# A minibinder meets an acyl carrier protein

Our starting design is a 68-residue minibinder that lays two strands and two helices against an acyl carrier protein from an unclassified Streptomyces. The structures are generated by a model, and every effect on binding is predicted from them rather than measured.

Here is the target: MTDLDRSTLLDQLLRYVREELATGVPSDLITADSQLLELGVLDSVRTARLLAHIRTTYGVRVPPVHMTGEHFRTPATITDLILRLGSQTASL

And here is the starting binder: SERLEPGERYLFFLPKPDGRIEIVEMTAEEILSYPRMRELVERYERGDPDALEEFYEEFVELLEEAEQ

In silico complex, binder last:
């Protein structure tokens, strides 16, 4: 399990969103507080891709009970969710 | 919390008749009206580790594969 700090994870996630999910959006419009659901960046397929990326890269499966609109609203809130769930599994 | 909460809104992968799947925000009550999701959520809340794996296999990984 990789030890992650918040700023590193946020930078990695922003890069992933810009390069893999929001390819038709100028990168400077996607920030840590950009509302991904309202911008249409997260549709069904892209949300599934993001969940799979989080599982593959960080070893975290996001349960349905944590898949709230608030948790997935911005790159910053997604980052905080990954950190919280990852700390639960990293405690082994 | 490790359970669906009343009044909270959740992202749900909603199958459409034409075969597409949409992301929609739903309340816990609306999600639980879908029998398969009710089963998976109830099993997850009881601590069944297979429930989360089945959720990923059926809703996450299948959608990702469909897009290639």

The binder's first strand lies along the target's Met67 loop, and its second strand crosses Asp43, Ser44 and Thr47. Its third helix covers the target helix bearing Ala48, Leu51 and Arg55, while its second helix reaches Pro63 and Val65. All mutations are in the binder, and each candidate is made from, and compared with, the best design so far.

## The opening loop and the strands

We begin with Arg9Leu, in a loop where the arginine's backbone hydrogen-bonds to the target's Gly69. Swapping in leucine is predicted to make a stronger binder, and we keep it. The backbone bond persists, and binder Phe13 trades target Met67 for Ala48. Leucine adds no contact of its own, so the gain may be indirect.

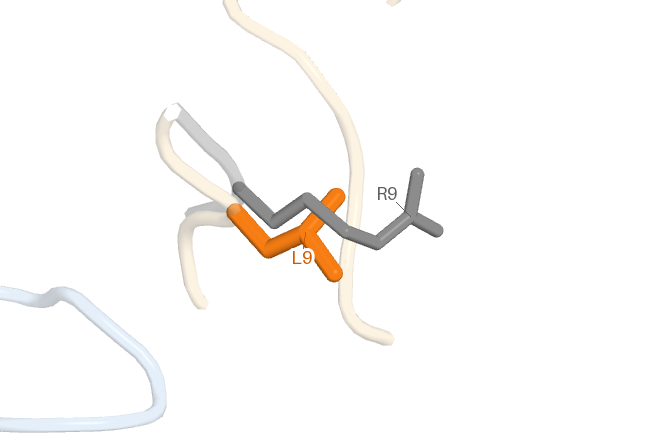
Arg9Leu, with no target residue near enough to draw; close-ups show old side chains in gray, new ones in orange and target residues in blue. Dashes in these pictures mark polar contacts in a single prediction; the text goes by what most predictions agree on, which may be fewer bonds.

Next come Glu2Lys and Ile23Leu. Glu2 hydrogen-bonds to the target's His66, and Ile23, on the second strand, rests on target Asp43, Ser44 and Thr47. The pair favors binding in the model, and both carry forward. Lys2 only grazes target Val65, Leu23 keeps the same partners, and binder Phe13 regains target Met67. Leucine's shape may fit better, but we cannot separate the mutations.

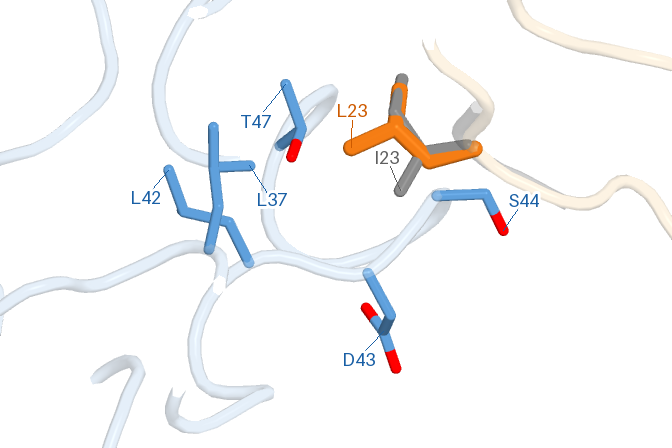
Ile23Leu beside target Asp43, Ser44 and Thr47.

Now take Phe13Val with Glu25Asp. Phe13 reaches from the first strand to the target's Ser44, Thr47, Leu51 and Met67, while Glu25 forms a salt bridge with target Arg73. Following these mutations, the complex shows greatly impaired predicted binding, and no reliable pose emerges. Both side chains get shorter, so either may fall short of its partners.

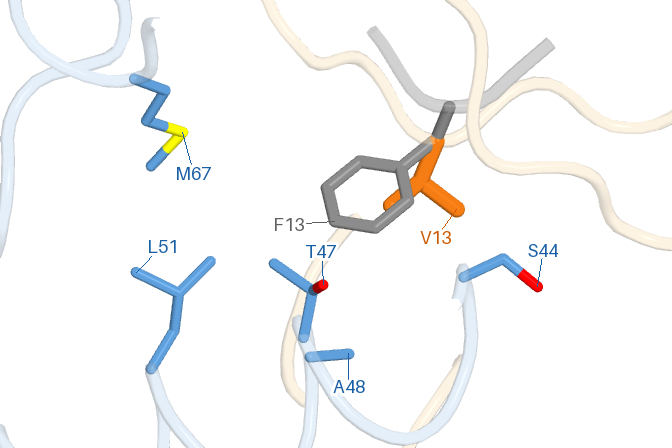
Phe13Val among target Ser44, Thr47, Leu51 and Met67.

Consider Leu11Thr with Glu67Trp. Leu11 nestles among the target's Leu37, Met67, Gly69 and Phe72, pairing backbones with Met67; Glu67, in the binder's tail, bridges to target Arg49. If these mutations are made, binding is likely to be far poorer. The model cannot place the binder confidently. Threonine offers less nonpolar surface, and tryptophan cannot form the salt bridge.

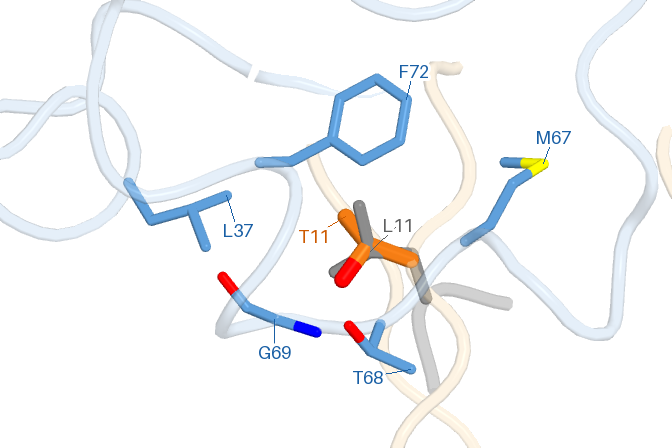
Leu11Thr, laid onto the earlier pose, near target Leu37, Met67 and Phe72.

## Around the aromatic side chains

Tyr56Val comes alone. From the third helix, tyrosine contacts the target's Leu51, Arg55 and Arg61 and hydrogen-bonds to the backbone of target Val62. This interface is predicted to be much worse than that of the best design so far, with no dependable pose. Valine lacks both the ring and the hydroxyl, which probably anchor this helix.

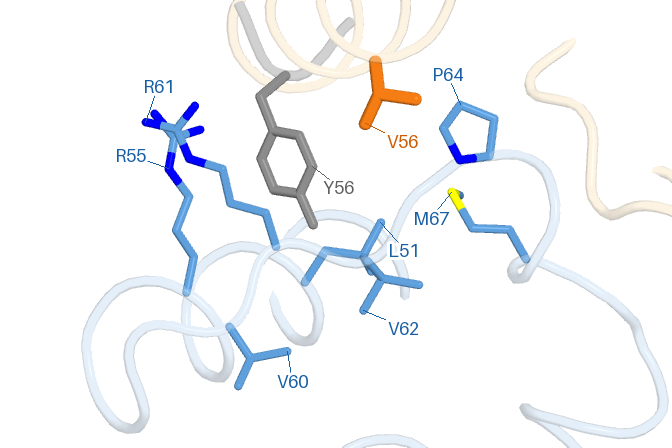
Tyr56Val near target Leu51, Arg55, Arg61 and Val62.

Then we have Arg3Leu and Leu11Trp. Arg3 just brushes the target's Val65, while Leu11 occupies the patch between target Leu37, Met67 and Phe72. The pair is predicted to weaken binding sharply, and the pose becomes uncertain. Tryptophan may be too bulky for that patch, though we cannot exclude an effect of Leu3.

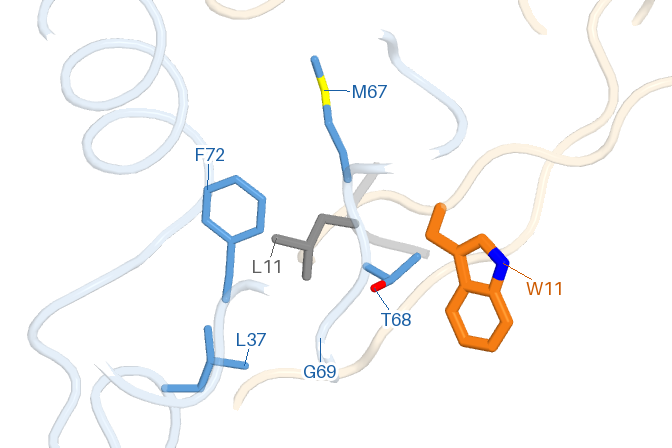
Leu11Trp against target Leu37, Met67 and Phe72.

What about Leu9Glu with Leu23Arg? Leu9 holds the backbone bond to the target's Gly69, and Leu23 covers target Asp43, Ser44 and Thr47. Swapping in these charges is expected to leave a much weaker binder. Arg23 hydrogen-bonds to target Leu42's backbone, but the Gly69 bond goes, along with the Arg73 salt bridge and binder Phe13's contact with target Met67. The new polar contact apparently cannot offset those losses.

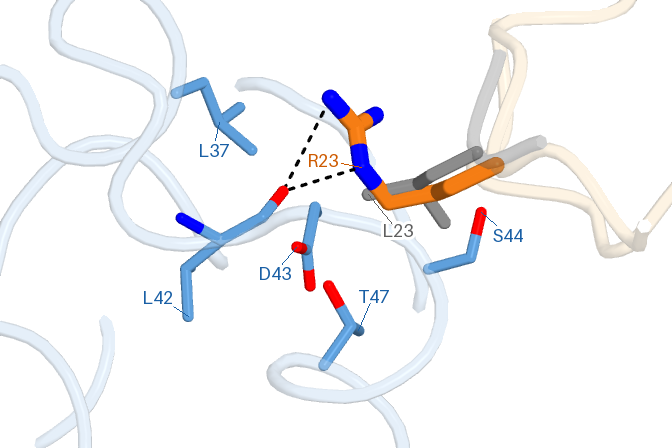
Leu23Arg beside target Leu42, Asp43, Ser44 and Thr47.

Staying on the second strand, take Glu22Asn and Leu23Tyr. Glu22 skims the target's Ser44, while Leu23 lies against it and target Thr47. Together they strongly disfavor binding in the model, which finds no convincing pose. A ring at position 23 may crowd the start of the target helix.

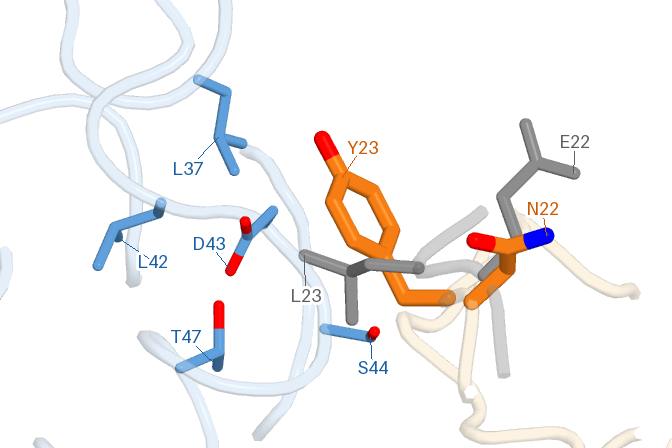
Leu23Tyr and Glu22Asn near target Asp43, Ser44 and Thr47.

Tyr44Thr and Leu52Tyr take us to the binder's helices. Tyr44 leans on the target's Pro63 and Val65, and Leu52 on target Arg61 and Pro63. With both in place, the complex shows severely impaired predicted binding. Tyr52 adds a hydrogen bond to target Val62's backbone, but Thr44 loses steady contact and binder Phe13 leaves target Leu51. The lost nonpolar packing plausibly outweighs the new bond.

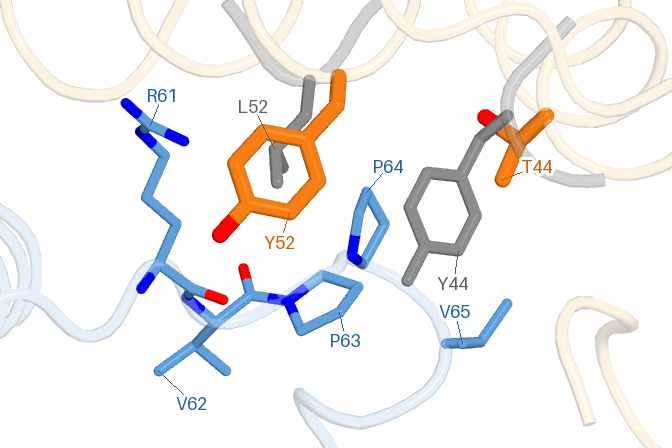
Leu52Tyr and Tyr44Thr along target Arg61, Val62, Pro63 and Val65.

Next, Tyr10Ser accompanies Tyr44Leu. These tyrosines share the target's Val65, with Tyr10 also touching target Thr68, and Tyr44 target Pro63. Binding is likely to be far poorer, and no trustworthy pose appears. Removing both rings probably uncovers Val65, though their individual shares are unknown.

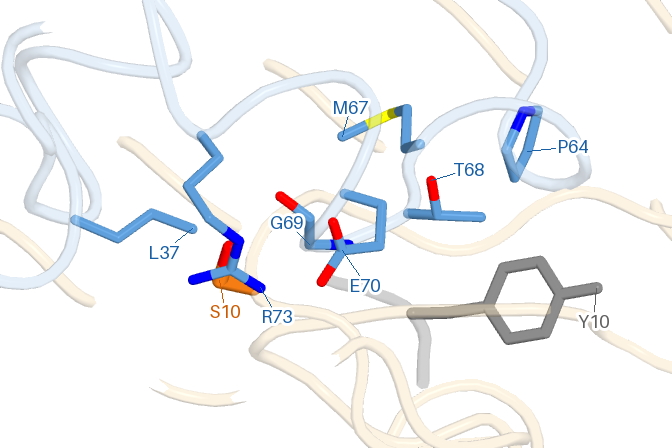
Tyr10Ser, laid onto the earlier pose, near target Met67, Thr68 and Gly69.

Now try Leu23Trp with Tyr56Asp. Leu23 sits by the target's Ser44 and Thr47, and Tyr56 by target Leu51, Arg55 and Arg61. The predicted interface falls far below that of the best design so far, without a settled pose. Aspartate might seem to suit the arginines, but like valine it cannot reproduce tyrosine's reach and packing. Tryptophan may add crowding.

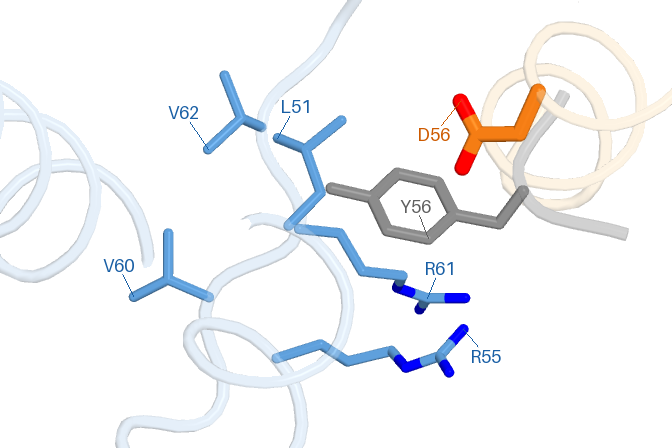
Tyr56Asp, laid onto the earlier pose, near target Leu51, Arg55 and Arg61.

Phe13Ser and Leu23Arg alter neighbors that both touch the target's Ser44 and Thr47, with Phe13 extending to target Leu51 and Met67. This candidate is predicted to weaken binding greatly, and its placement is unreliable. Putting polar groups at both positions probably dismantles a shared nonpolar patch.

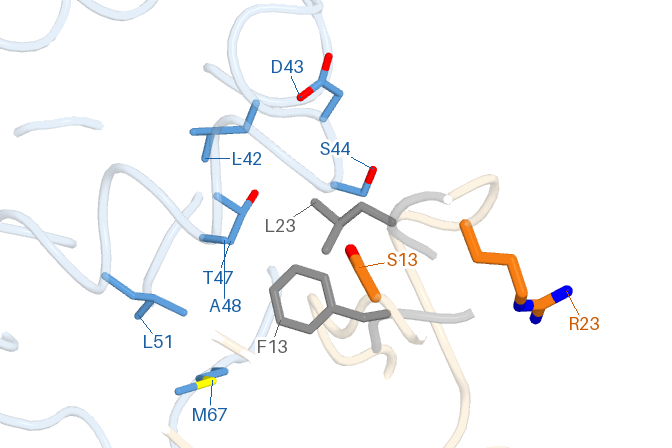
Phe13Ser and Leu23Arg near target Ser44, Thr47, Leu51 and Met67.

## Along the target helix around Ala48

Here are Leu9Arg and Glu64Ala. Leu9 has its backbone bond to the target's Gly69, while Glu64, on the third helix, lightly touches target Ala48, Arg49 and Ala52. Swapping in this pair should, by prediction, give a stronger binder, and we keep both. Arg9 only grazes the target loop, and the Arg73 salt bridge disappears. Ala64, however, settles against target Ala48 and Arg49, its backbone hydrogen-bonding to the arginine. A small side chain may let the helices approach, although neither mutation is tested alone here.

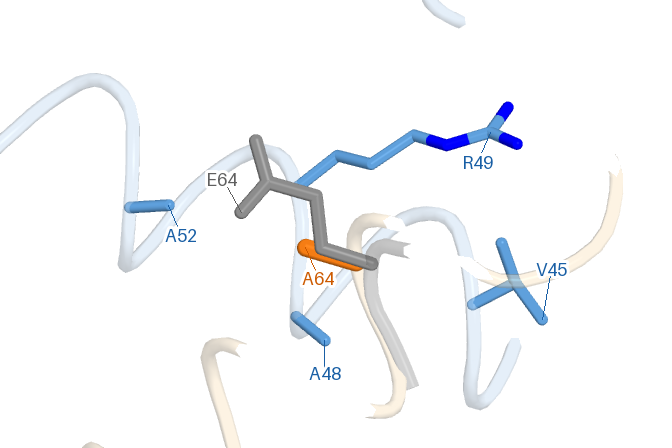
Glu64Ala facing target Ala48, Arg49 and Ala52.

Phe13Val returns, now by itself. The ring currently spans the target's Ser44, Thr47, Ala48, Leu51 and Met67. The mutation strongly disfavors predicted binding. Valine retains only Ser44, so this time we can attribute the loss to position 13, probably because the ring fills the space between the target's helix and loop.

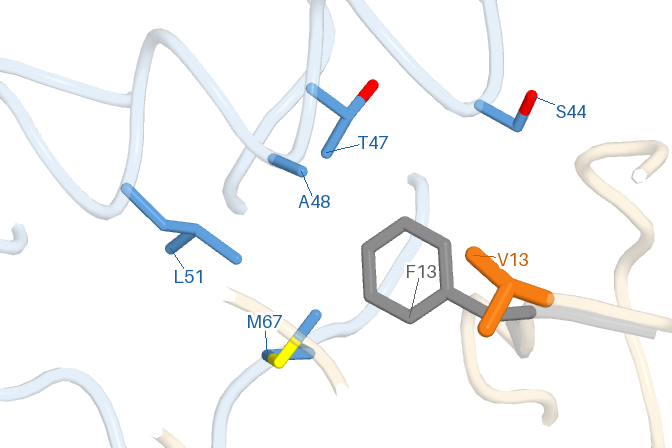
Phe13Val among target Ser44, Thr47, Ala48, Leu51 and Met67.

Val60Met changes a third-helix residue seated on the target's Ala48, Leu51 and Ala52. Following it, the modelled complex shows impaired binding. Methionine keeps only Ala52, and binder Phe13 loses target Ala48 and Leu51. The longer side chain seems to disturb a close fit.

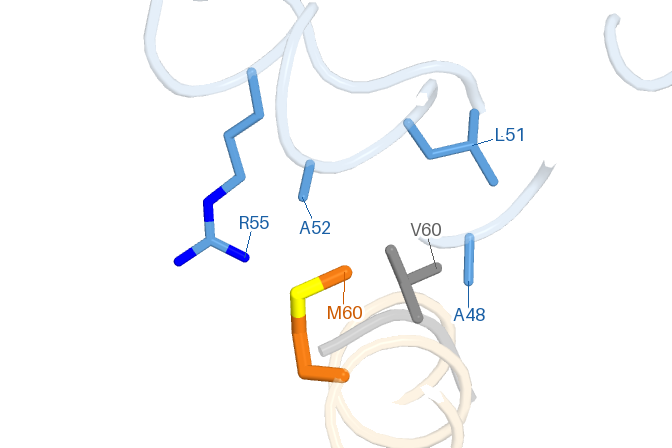
Val60Met facing target Ala48, Leu51 and Ala52.

Take Arg3Lys with Leu63Gln. Arg3 is in marginal contact with the target's Val65, while Leu63 lies on target Ser44, Val45 and Ala48. If these are made, binding is likely to be much poorer, and the model offers no firm pose. Lysine preserves the charge, so I suspect the polar glutamine on a largely nonpolar surface.

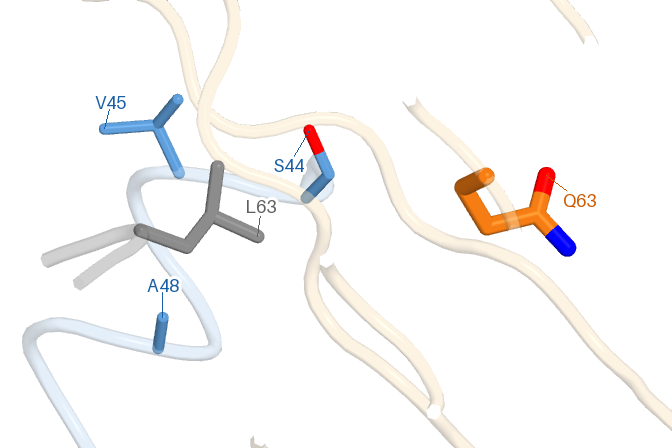
Leu63Gln, laid onto the earlier pose, near target Ser44, Val45 and Ala48.

Now Ser1Gly joins Leu63Ile. Ser1's backbone hydrogen-bonds to the target's His66, and Leu63 covers target Ser44, Val45 and Ala48. The interface is predicted to be worse than that of the best design so far. Ile63 keeps those partners, while Gly1 loses steady contact, though binder Lys2 now meets target His66. A looser terminus or isoleucine's branching could be responsible; the contacts don't settle it.

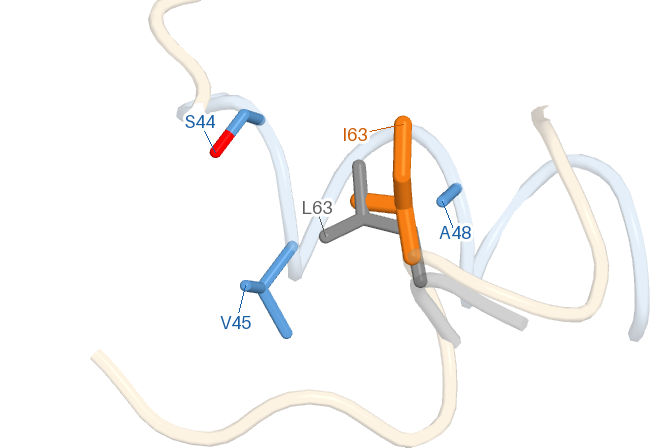
Leu63Ile against target Ser44, Val45 and Ala48.

Consider Met37Lys with Val60Leu. Met37, on the second helix, touches the target's Pro64, and Val60 rests on target Ala48, Leu51 and Ala52. The pair is predicted to weaken binding. Lys37 makes no lasting contact, and Leu60 merely brushes target Ala52 and Arg55. As with methionine, extra size at position 60 may spoil the fit, though Lys37 could contribute.

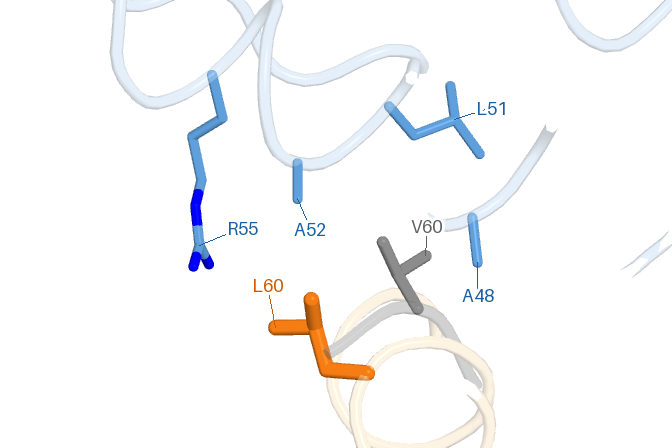
Val60Leu near target Ala48, Leu51, Ala52 and Arg55.

## What this target wants

The best design overall comes from the Leu9Arg and Glu64Ala candidate. With position 9 back to arginine, it differs from the start by Glu2Lys, Ile23Leu and Glu64Ala. It has a confidently modelled interface and is predicted to bind far better than the starting design.

Here is its sequence: SKRLEPGERYLFFLPKPDGRIELVEMTAEEILSYPRMRELVERYERGDPDALEEFYEEFVELLAEAEQ

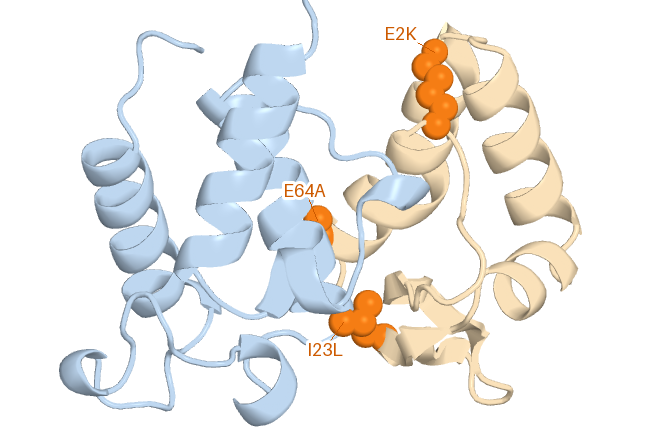
The final complex, with the target in pale blue, the binder in pale orange and side chains that differ from the start as orange spheres.

The predictions favor aromatic binder residues at two positions tested alone: Phe13, between the target's helix and Met67, and Tyr56, reaching the backbone of target Val62. With less certainty, since their mutations come in pairs, they favor binder leucines at 11, 23 and 63, and tyrosines at 10 and 44 over target Val65.

Facing the target's Ala48 and Ala52, they favor compact side chains, with valine at binder position 60 and probably alanine at 64. The Arg73 salt bridge appears dispensable. What the predictions suggest avoiding is shrinking the aromatic anchors, adding bulk at binder positions 11, 23 or 60, and trading nonpolar packing for polar groups, even when a new hydrogen bond comes with the trade.